# Tuning a nanobody against a nucleoside phosphorylase

The target was pyrimidine/purine nucleoside phosphorylase from Synergistota.

Target sequence: MNVIKNVDIAVNANVYNDGKVTSRTFWTKEGMKKTIGILLPGRYSFSTDGEEKVEITSGFIEVKIHPSCSWVRYGEGEFYVLPASTSFELQCKEIVEYVCSYSNN

Starting nanobody, numbered sequentially along the chain: DVQLVESGGGLVQAGGSLRLSCAASGFTFSDWYMYWGRQAPGKGREWVSGIGLDGSRTAYASSVKGRFTISRDNAKNTLYLQMNNLKPEDTALYYCARDGPAPNSHSNSLYWGQGTQVTVSS

A model of the two together, with the target as the first chain:
């Protein structure tokens, strides 16, 4: 079982798309902000403020990062990086779980 | 309404020190992670430091680690940044920030103050 220890965790979840995408914010003992979340099957559009790194912990997801027209598939143990100020789309045919890290440097 | 008001900026010679303050109101200060960021002329906003609820968790950008110290006084609803051994490249408008509800996105949305200017002359 993969466990992240010794965190501060936000009591309220982040909820998107009528609950089909949810996450929970937490901070590591080093003070680094992350979110851990779930996507239900579907297709979603989001954008970034700063750079994000998304690690897939379960399932398979396809990601299309503007301006690319191509979908790229990621599964458990893989990651993708979302540049700052970027629009992107996600799609999945199964439940996907992930951990997102935020770069603020 | 959330309000963050920075102060303590000014002109200082290289090698000098300044202490910035951020007065917070409109929310329960002790329930929130707090941050300092800065923006130099012609550059994007850069994260500088962050601090957890009771002050025991701190993080720093590599460019300031060892020179800057973030702290908070939850009884006074005030965030601090002690800046030592200042360098000309530290010249920037310095902002304090609180985490906020994200707009419908993966990104974190921060509530920023108006900033306080720090100018380091050589």
């Amino acid at each position: 079982m993969n466990v992240i220890k010794n965190v501060d965790i936000a009591v309220n979840a982040n909820v998107y798309n009528d609950g089909k995408v949810t996450s929970r914010t937490f901070w590591t003992k080093e003070g680094m902000k992350k979110t851990i979340g779930i996507l239900l099957p579907g297709r979603y559009s989001f954008s970034t403020d700063g750079e994000e790194k998304v690690e897939i912990t379960s399932g398979f997801i396809e990601v299309k990062i503007h301006p690319s027209c191509s979908w790229v598939r990621y599964g458990e143990g893989e990651f993708y990086v979302l540049p700052a100020s970027t629009s992107f789309e996600l799609q999945c045919k199964e439940i996907v779980e992930y951990v997102c890290s935020y770069s603020n440097n | 309404d959330v309000q963050l008001v920075e102060s303590g900026g000014g002109l200082v010679q290289a090698g000098g020190s300044l202490r910035l303050s951020c007065a917070a109101s409109g929310f329960t200060f002790s329930d929130w992670y707090m941050y300092w960021g800065r923006q130099a002329p012609g550059k994007g906003r850069e994260w500088v430091s962050g601090i957890g609820l009771d002050g025991s968790r701190t993080a720093y950008a590599s460019s300031v680690k060892g020179r800057f110290t973030i702290s908070r006084d939850n009884a006074k609803n005030t965030l601090y940044l002690q800046m030592n051994n200042l360098k000309p490249e530290d010249t920037a408008l310095y902002y304090c920030a609180r985490d906020g509800p994200a707009p419908n996105s993966h990104s974190n949305s921060l509530y920023w103050g108006q900033g306080t200017q720090v100018t380091v002359s050589s």

Every structure and binding outcome here was computed rather than measured.

## CDR1 and the CDR3 loop

Trial 1 combined Y33W in CDR1 with S107A in CDR3, and Y33W+S107A came out behind the start in the prediction. Tyr33 had hydrogen-bonded to target Asp8 and rested against Asp8 and Trp27, while Ser107 only grazed target Tyr102. The variant could not be placed reliably, so its contacts offered no explanation.

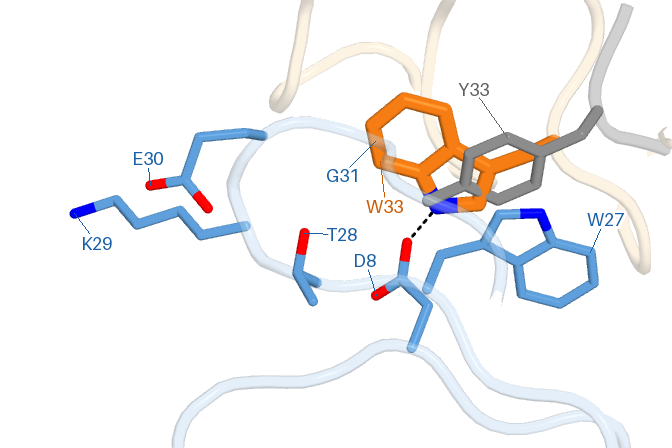
Y33W, with the old side chain in gray, the new one in orange and target residues, including Asp8 and Trp27, in blue. Each close-up shows one of several predicted models, with close polar atoms joined by dashes; the description keeps to bonds found in a majority of the models.

With S105P in trial 2, computed binding went up, making this the current lead. Ser105 in CDR3 had offered a backbone hydrogen bond to target Tyr16, whereas proline nestled against the target's Tyr16, Val21 and Phe46. Its compact ring probably suited this nonpolar patch and steadied the loop, where Ala102 gained a backbone bond to target Tyr16.

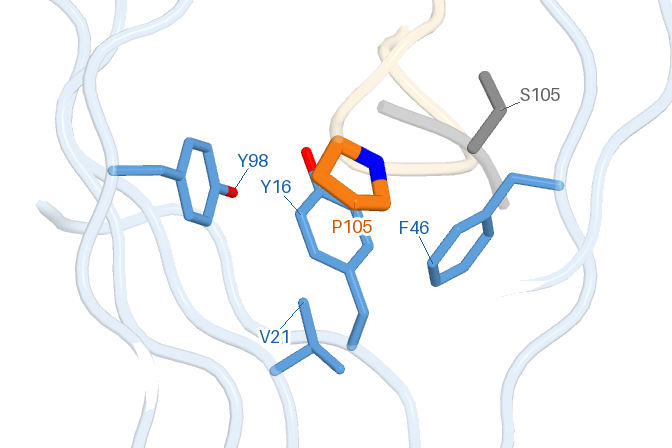
S105P near target Tyr16, Val21 and Phe46, with the old binder laid onto the new pose.

Trial 3, H106F, was predicted to be beneficial and was kept. Histidine had hydrogen-bonded to target Glu52 while touching Phe46, Leu82 and Phe88. Phenylalanine gave up Glu52 but added the target's Val54, Leu90, Tyr98 and Cys100. Filling this hydrophobic pocket apparently outweighed the polar contact.

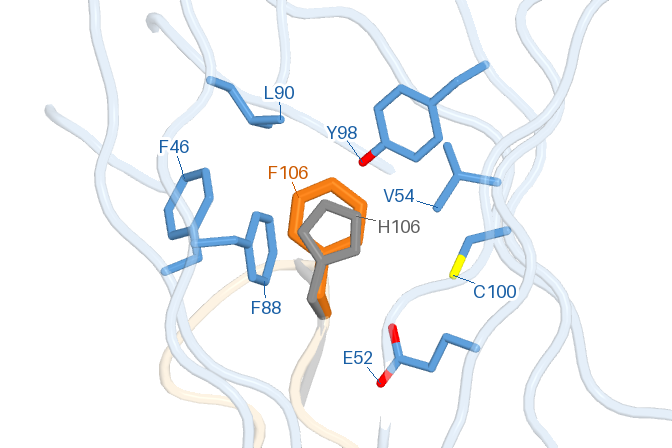
H106F among target Phe46, Glu52, Val54, Phe88 and Leu90.

A102P, in trial 4, left computed binding about level and was not adopted. Proline added contact with target Asn14, but its backbone hydrogen bond to target Tyr16 was one that alanine already supplied.

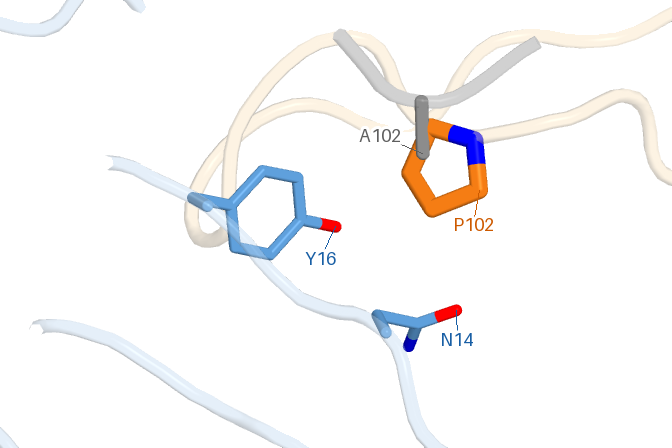
A102P beside target Asn14 and Tyr16.

## CDR3 beside the target's C-terminus

In trial 5, N108L+L110Y strengthened the modelled interaction and became the current lead. Asn108 had hydrogen-bonded to target Lys33 and Asp49; leucine instead lay against the target's Lys33, Tyr102 and Asn105. Leu110 had lacked a steady partner, whereas tyrosine hydrogen-bonded to target Lys33 and the Asn105 backbone. Either substitution could have driven the gain. Meanwhile, Ala102 lost its bond to target Tyr16.

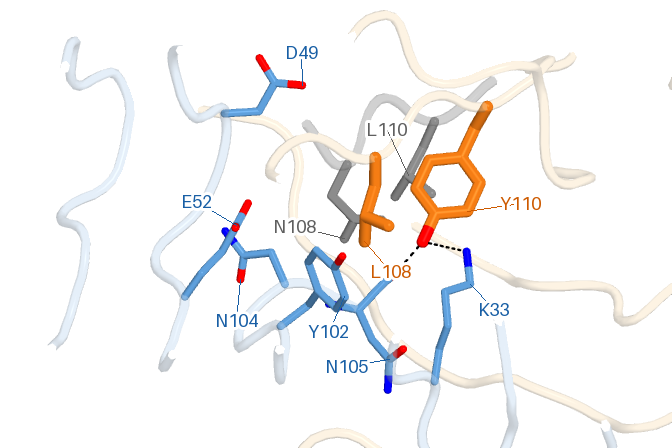
N108L+L110Y with target Lys33, Asp49, Tyr102 and Asn105.

Trial 6 made Y110E, which was expected to be a weaker binder. Glutamate lost tyrosine's hydrogen bonds and found no lasting contact, even with the positively charged target Lys33. Tyrosine's reach may have mattered more than a complementary charge.

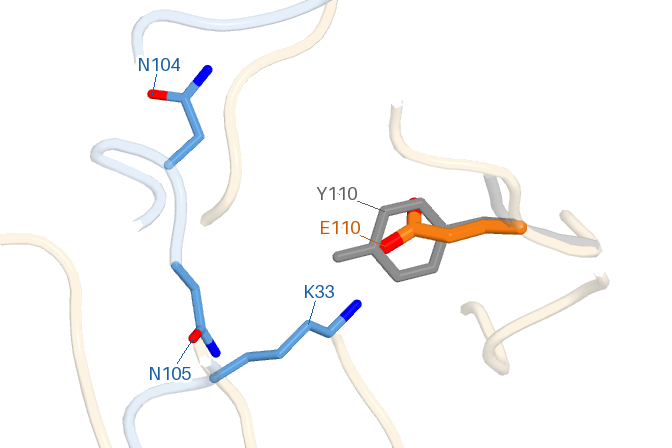
Y110E near target Lys33, Asn104 and Asn105.

## Around target Asp8 and Trp27

Computed binding fell sharply with R57S+N104F in trial 7. Arg57 in CDR2 had formed a salt bridge with target Asp8 and hydrogen bonds to the target backbone at Asn6, Trp27 and Thr28; serine bonded only to the Lys29 backbone. In CDR3, the binder's Asn104 had engaged target Phe46 and Ser47, while phenylalanine merely brushed Tyr16. The two losses could not be weighed separately.

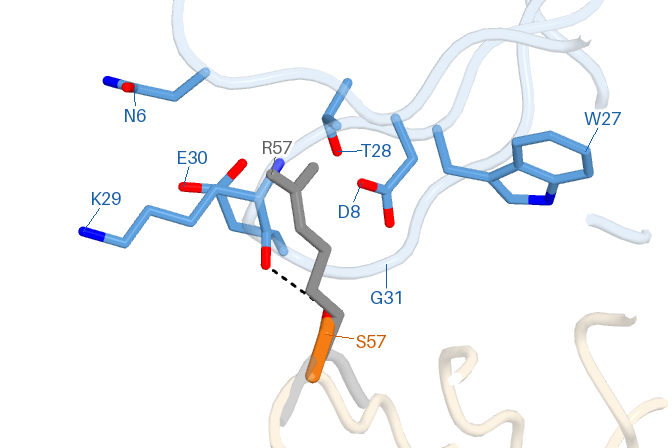
R57S with target Asn6, Asp8, Trp27, Thr28 and Lys29.

Y33L came out far behind in the prediction for trial 8. Leucine still touched target Trp27 but lost all contact with Asp8. This suggested that hydrophobic bulk could not replace a ring carrying a well-placed hydroxyl.

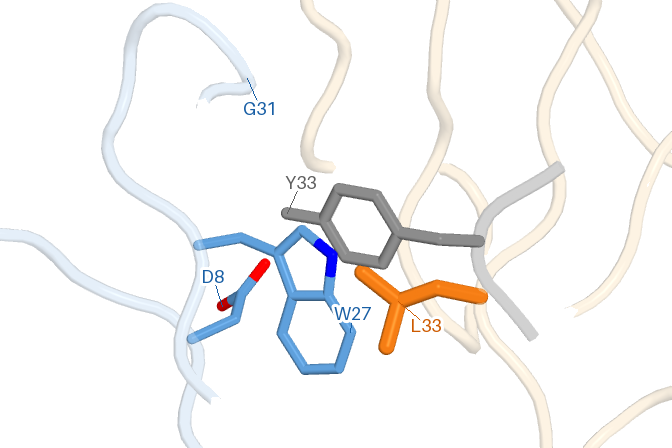
Y33L beside target Asp8, Trp27 and Gly31.

Trial 9 tried R57H, and the modelled interaction got weaker. Histidine leaned on target Lys29 and bonded to its backbone, but seemed unable to reproduce arginine's links to the target around Asp8 and Thr28.

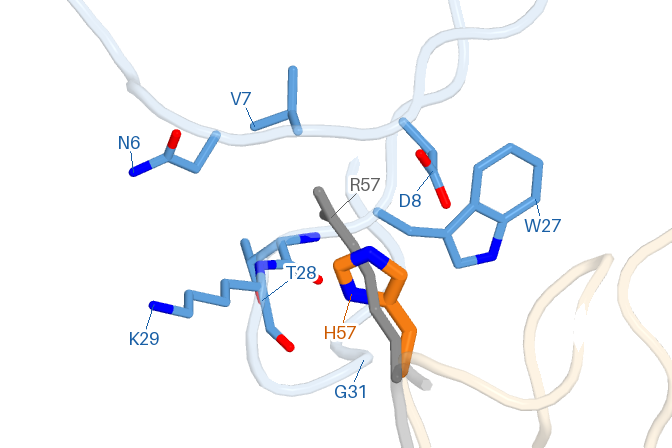
R57H near target Asn6, Asp8, Thr28 and Lys29.

## CDR3 against target Tyr16 and Phe46

P105Y, in trial 10, was predicted to be deleterious. Tyrosine kept contact with target Phe46 and made a backbone bond to Tyr16, but lost proline's packing against Tyr16 and Val21 and its backbone bond to target Tyr102. The binder's neighbouring Asn104 also lost contacts, as though the larger ring had displaced the loop.

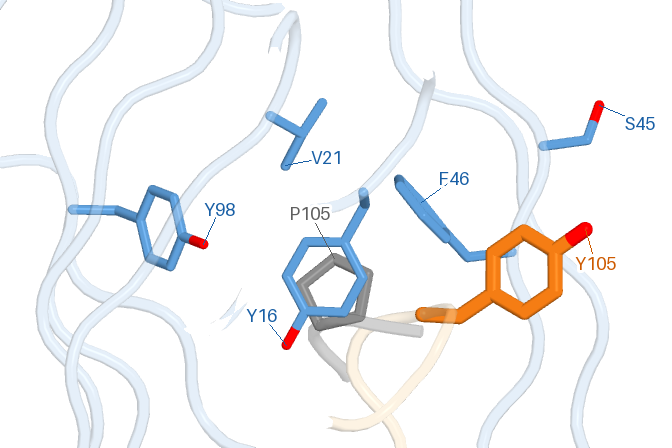
P105Y among target Tyr16, Val21, Phe46 and Tyr98.

Trial 11, P103K, was predicted to be neutral, and the current lead stayed. Proline and lysine both only skimmed target Tyr16, so this side chain probably contributed little.

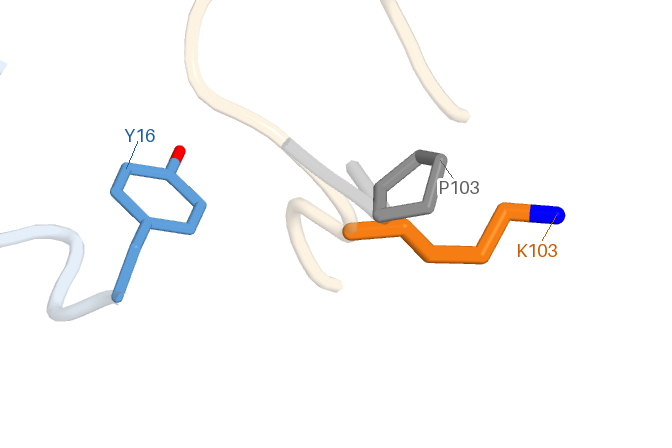
P103K next to target Tyr16.

In trial 12, P105I lowered computed binding. Isoleucine retained the target's Tyr16, Val21 and Tyr102 as partners and added Ser23 and Tyr98, but lost Phe46. Of the residues tried here, only proline packed against Tyr16, Val21 and Phe46 together, which, along with its rigidity, may explain its advantage.

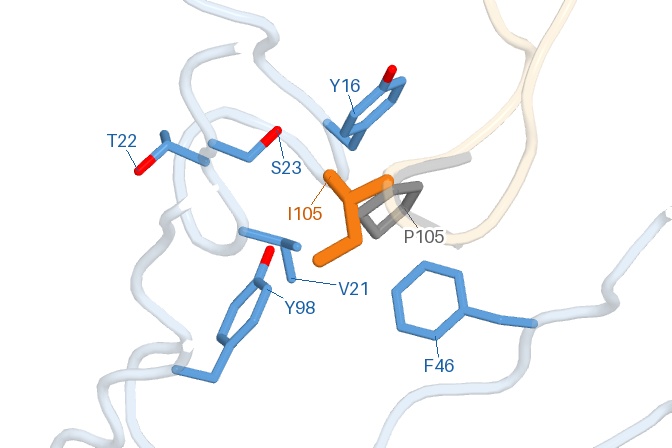
P105I with target Tyr16, Val21, Ser23, Phe46 and Tyr98.

N104S+F106H finished about even in the prediction for trial 13 and was not carried forward. Serine stayed against target Phe46, exchanging a hydrogen bond to Ser47 for a backbone bond to Tyr16. Histidine regained target Glu52 but surrendered Val54, Leu90 and Tyr98. Serine may have offset a less well filled pocket, though it was never tested alone.

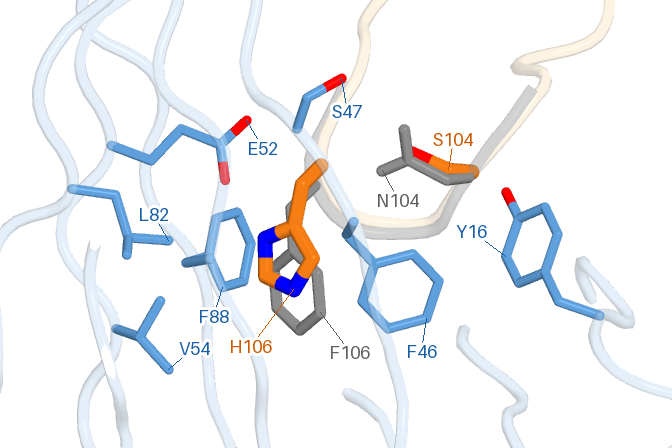
N104S+F106H near target Tyr16, Phe46, Ser47, Glu52 and Val54.

With S107A in trial 14, the modelled interaction hardly changed, and serine was retained. Alanine lacked the hydroxyl that had bonded to the target's Ser47 backbone, suggesting that this bond was dispensable.

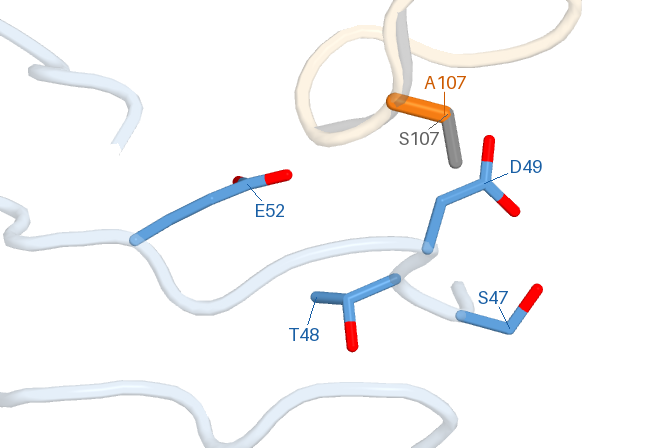
S107A beside target Ser47, Asp49 and Glu52.

## CDR2 and the target backbone

Trial 15, R57N, left computed binding much the same, so the current lead kept arginine. Asparagine lost the salt bridge to target Asp8, yet touched Lys29 and hydrogen-bonded to the target backbone at Thr28 and Gly31. Arginine and asparagine shared the Thr28 bond, which histidine and serine lacked, so it may have mattered more than charge.

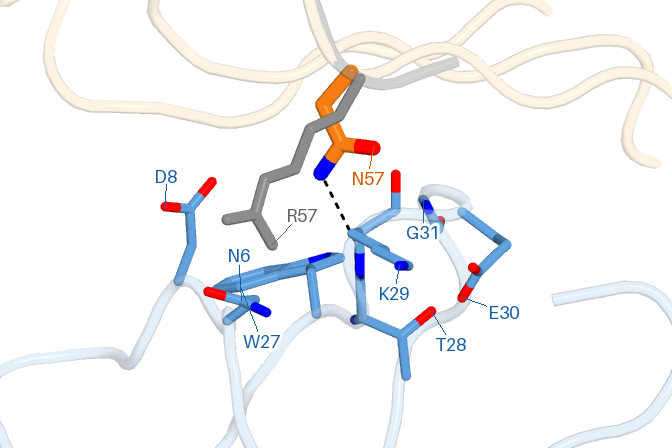
R57N with target Asp8, Thr28, Lys29 and Gly31.

## CDR3 along target Asn14 and Tyr16

Trial 16 applied A102P to the current lead, where it came out ahead in the prediction and was kept. Proline again touched target Asn14 and made a backbone bond to Tyr16. Unlike in trial 4, the alanine it replaced had only glancing contact with Tyr16, so proline probably helped by restoring a missing bond.

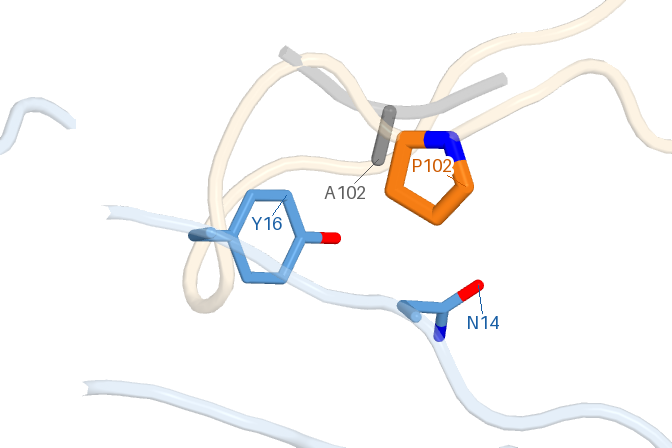
A102P with target Asn14 and Tyr16.

P102G, in trial 17, was expected to be a much weaker binder. Glycine lost both the Asn14 contact and the Tyr16 bond on the target, and the binder's Tyr110 lost its bond to target Lys33. Added flexibility may have loosened the loop well beyond the substituted position.

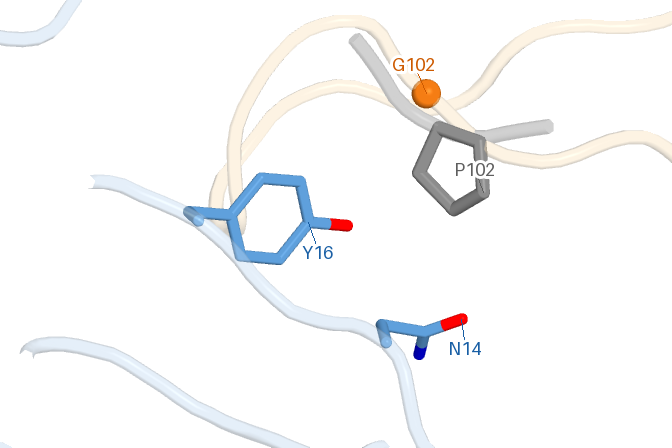
P102G near target Asn14 and Tyr16.

## The hydrophobic pocket and CDR1

Trial 18 tested F106H alone, and computed binding went down. Histidine again bonded to target Glu52 at the expense of Val54, Leu90 and Tyr98. This mirrored trial 3 and supported a preference for a nonpolar ring in the pocket.

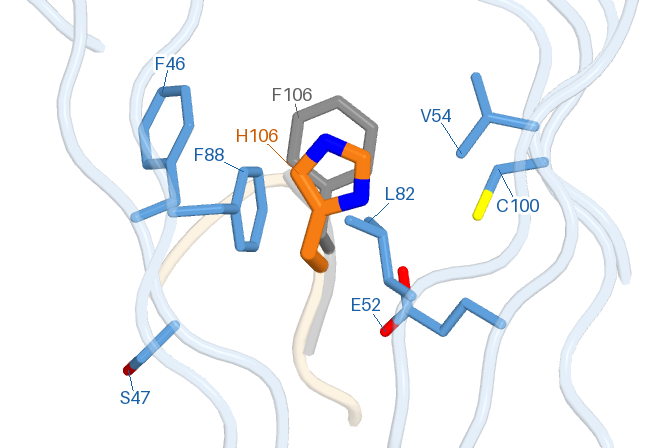
F106H among target Phe46, Glu52, Val54, Leu82 and Phe88.

Y33V made the modelled interaction far weaker in trial 19. Like leucine, valine kept contact with target Trp27 but lost Asp8, again pointing to tyrosine's length and hydroxyl as the useful features.

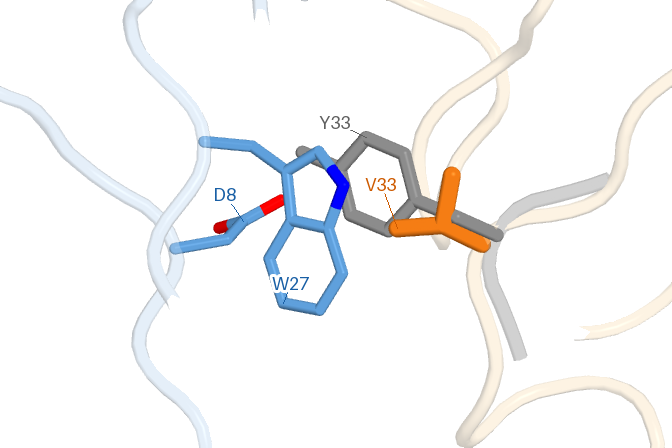
Y33V beside target Asp8 and Trp27.

## The interface as a whole

The best design came from trial 16 and carried A102P+S105P+H106F+N108L+L110Y, all in CDR3. It was expected to be a far stronger binder than the start, and its interface was predicted with confidence.

Final sequence: DVQLVESGGGLVQAGGSLRLSCAASGFTFSDWYMYWGRQAPGKGREWVSGIGLDGSRTAYASSVKGRFTISRDNAKNTLYLQMNNLKPEDTALYYCARDGPPPNPFSLSYYWGQGTQVTVSS

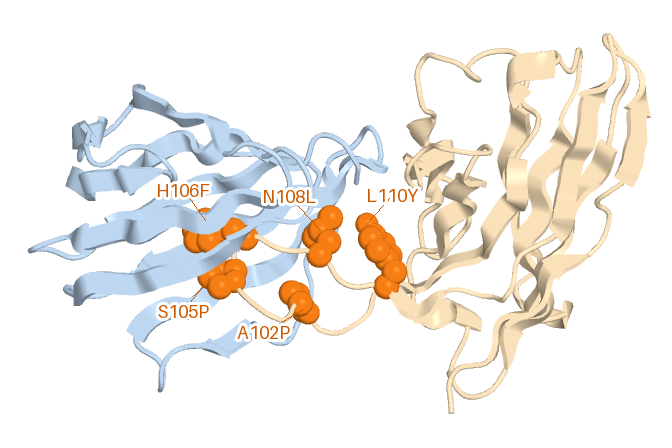
The final complex, with the target in pale blue, the binder in pale orange and side chains that differ from the start as orange spheres.

The predictions favored a stiff CDR3 with well-fitted nonpolar side chains: proline at 102 against target Asn14 and Tyr16, proline at 105 against target Tyr16, Val21 and Phe46, and phenylalanine at 106 in the hydrophobic pocket. They also favored Leu108 and Tyr110, introduced together, beside target Lys33 and Asn105.

Outside CDR3, they favored tyrosine at 33, spanning target Asp8 and Trp27, and a residue at 57 able to hydrogen-bond to the target's Thr28 backbone, either arginine or asparagine. Binder positions 103 and 107 tolerated lysine and alanine, respectively.

The predicted choices to avoid were aliphatic residues at 33 and glycine at 102 above all, followed by serine or bulky residues at 105, histidine as a lone substitution at 57 or 106, and glutamate at 110. The pairs R57S+N104F and Y33W+S107A were also disfavored.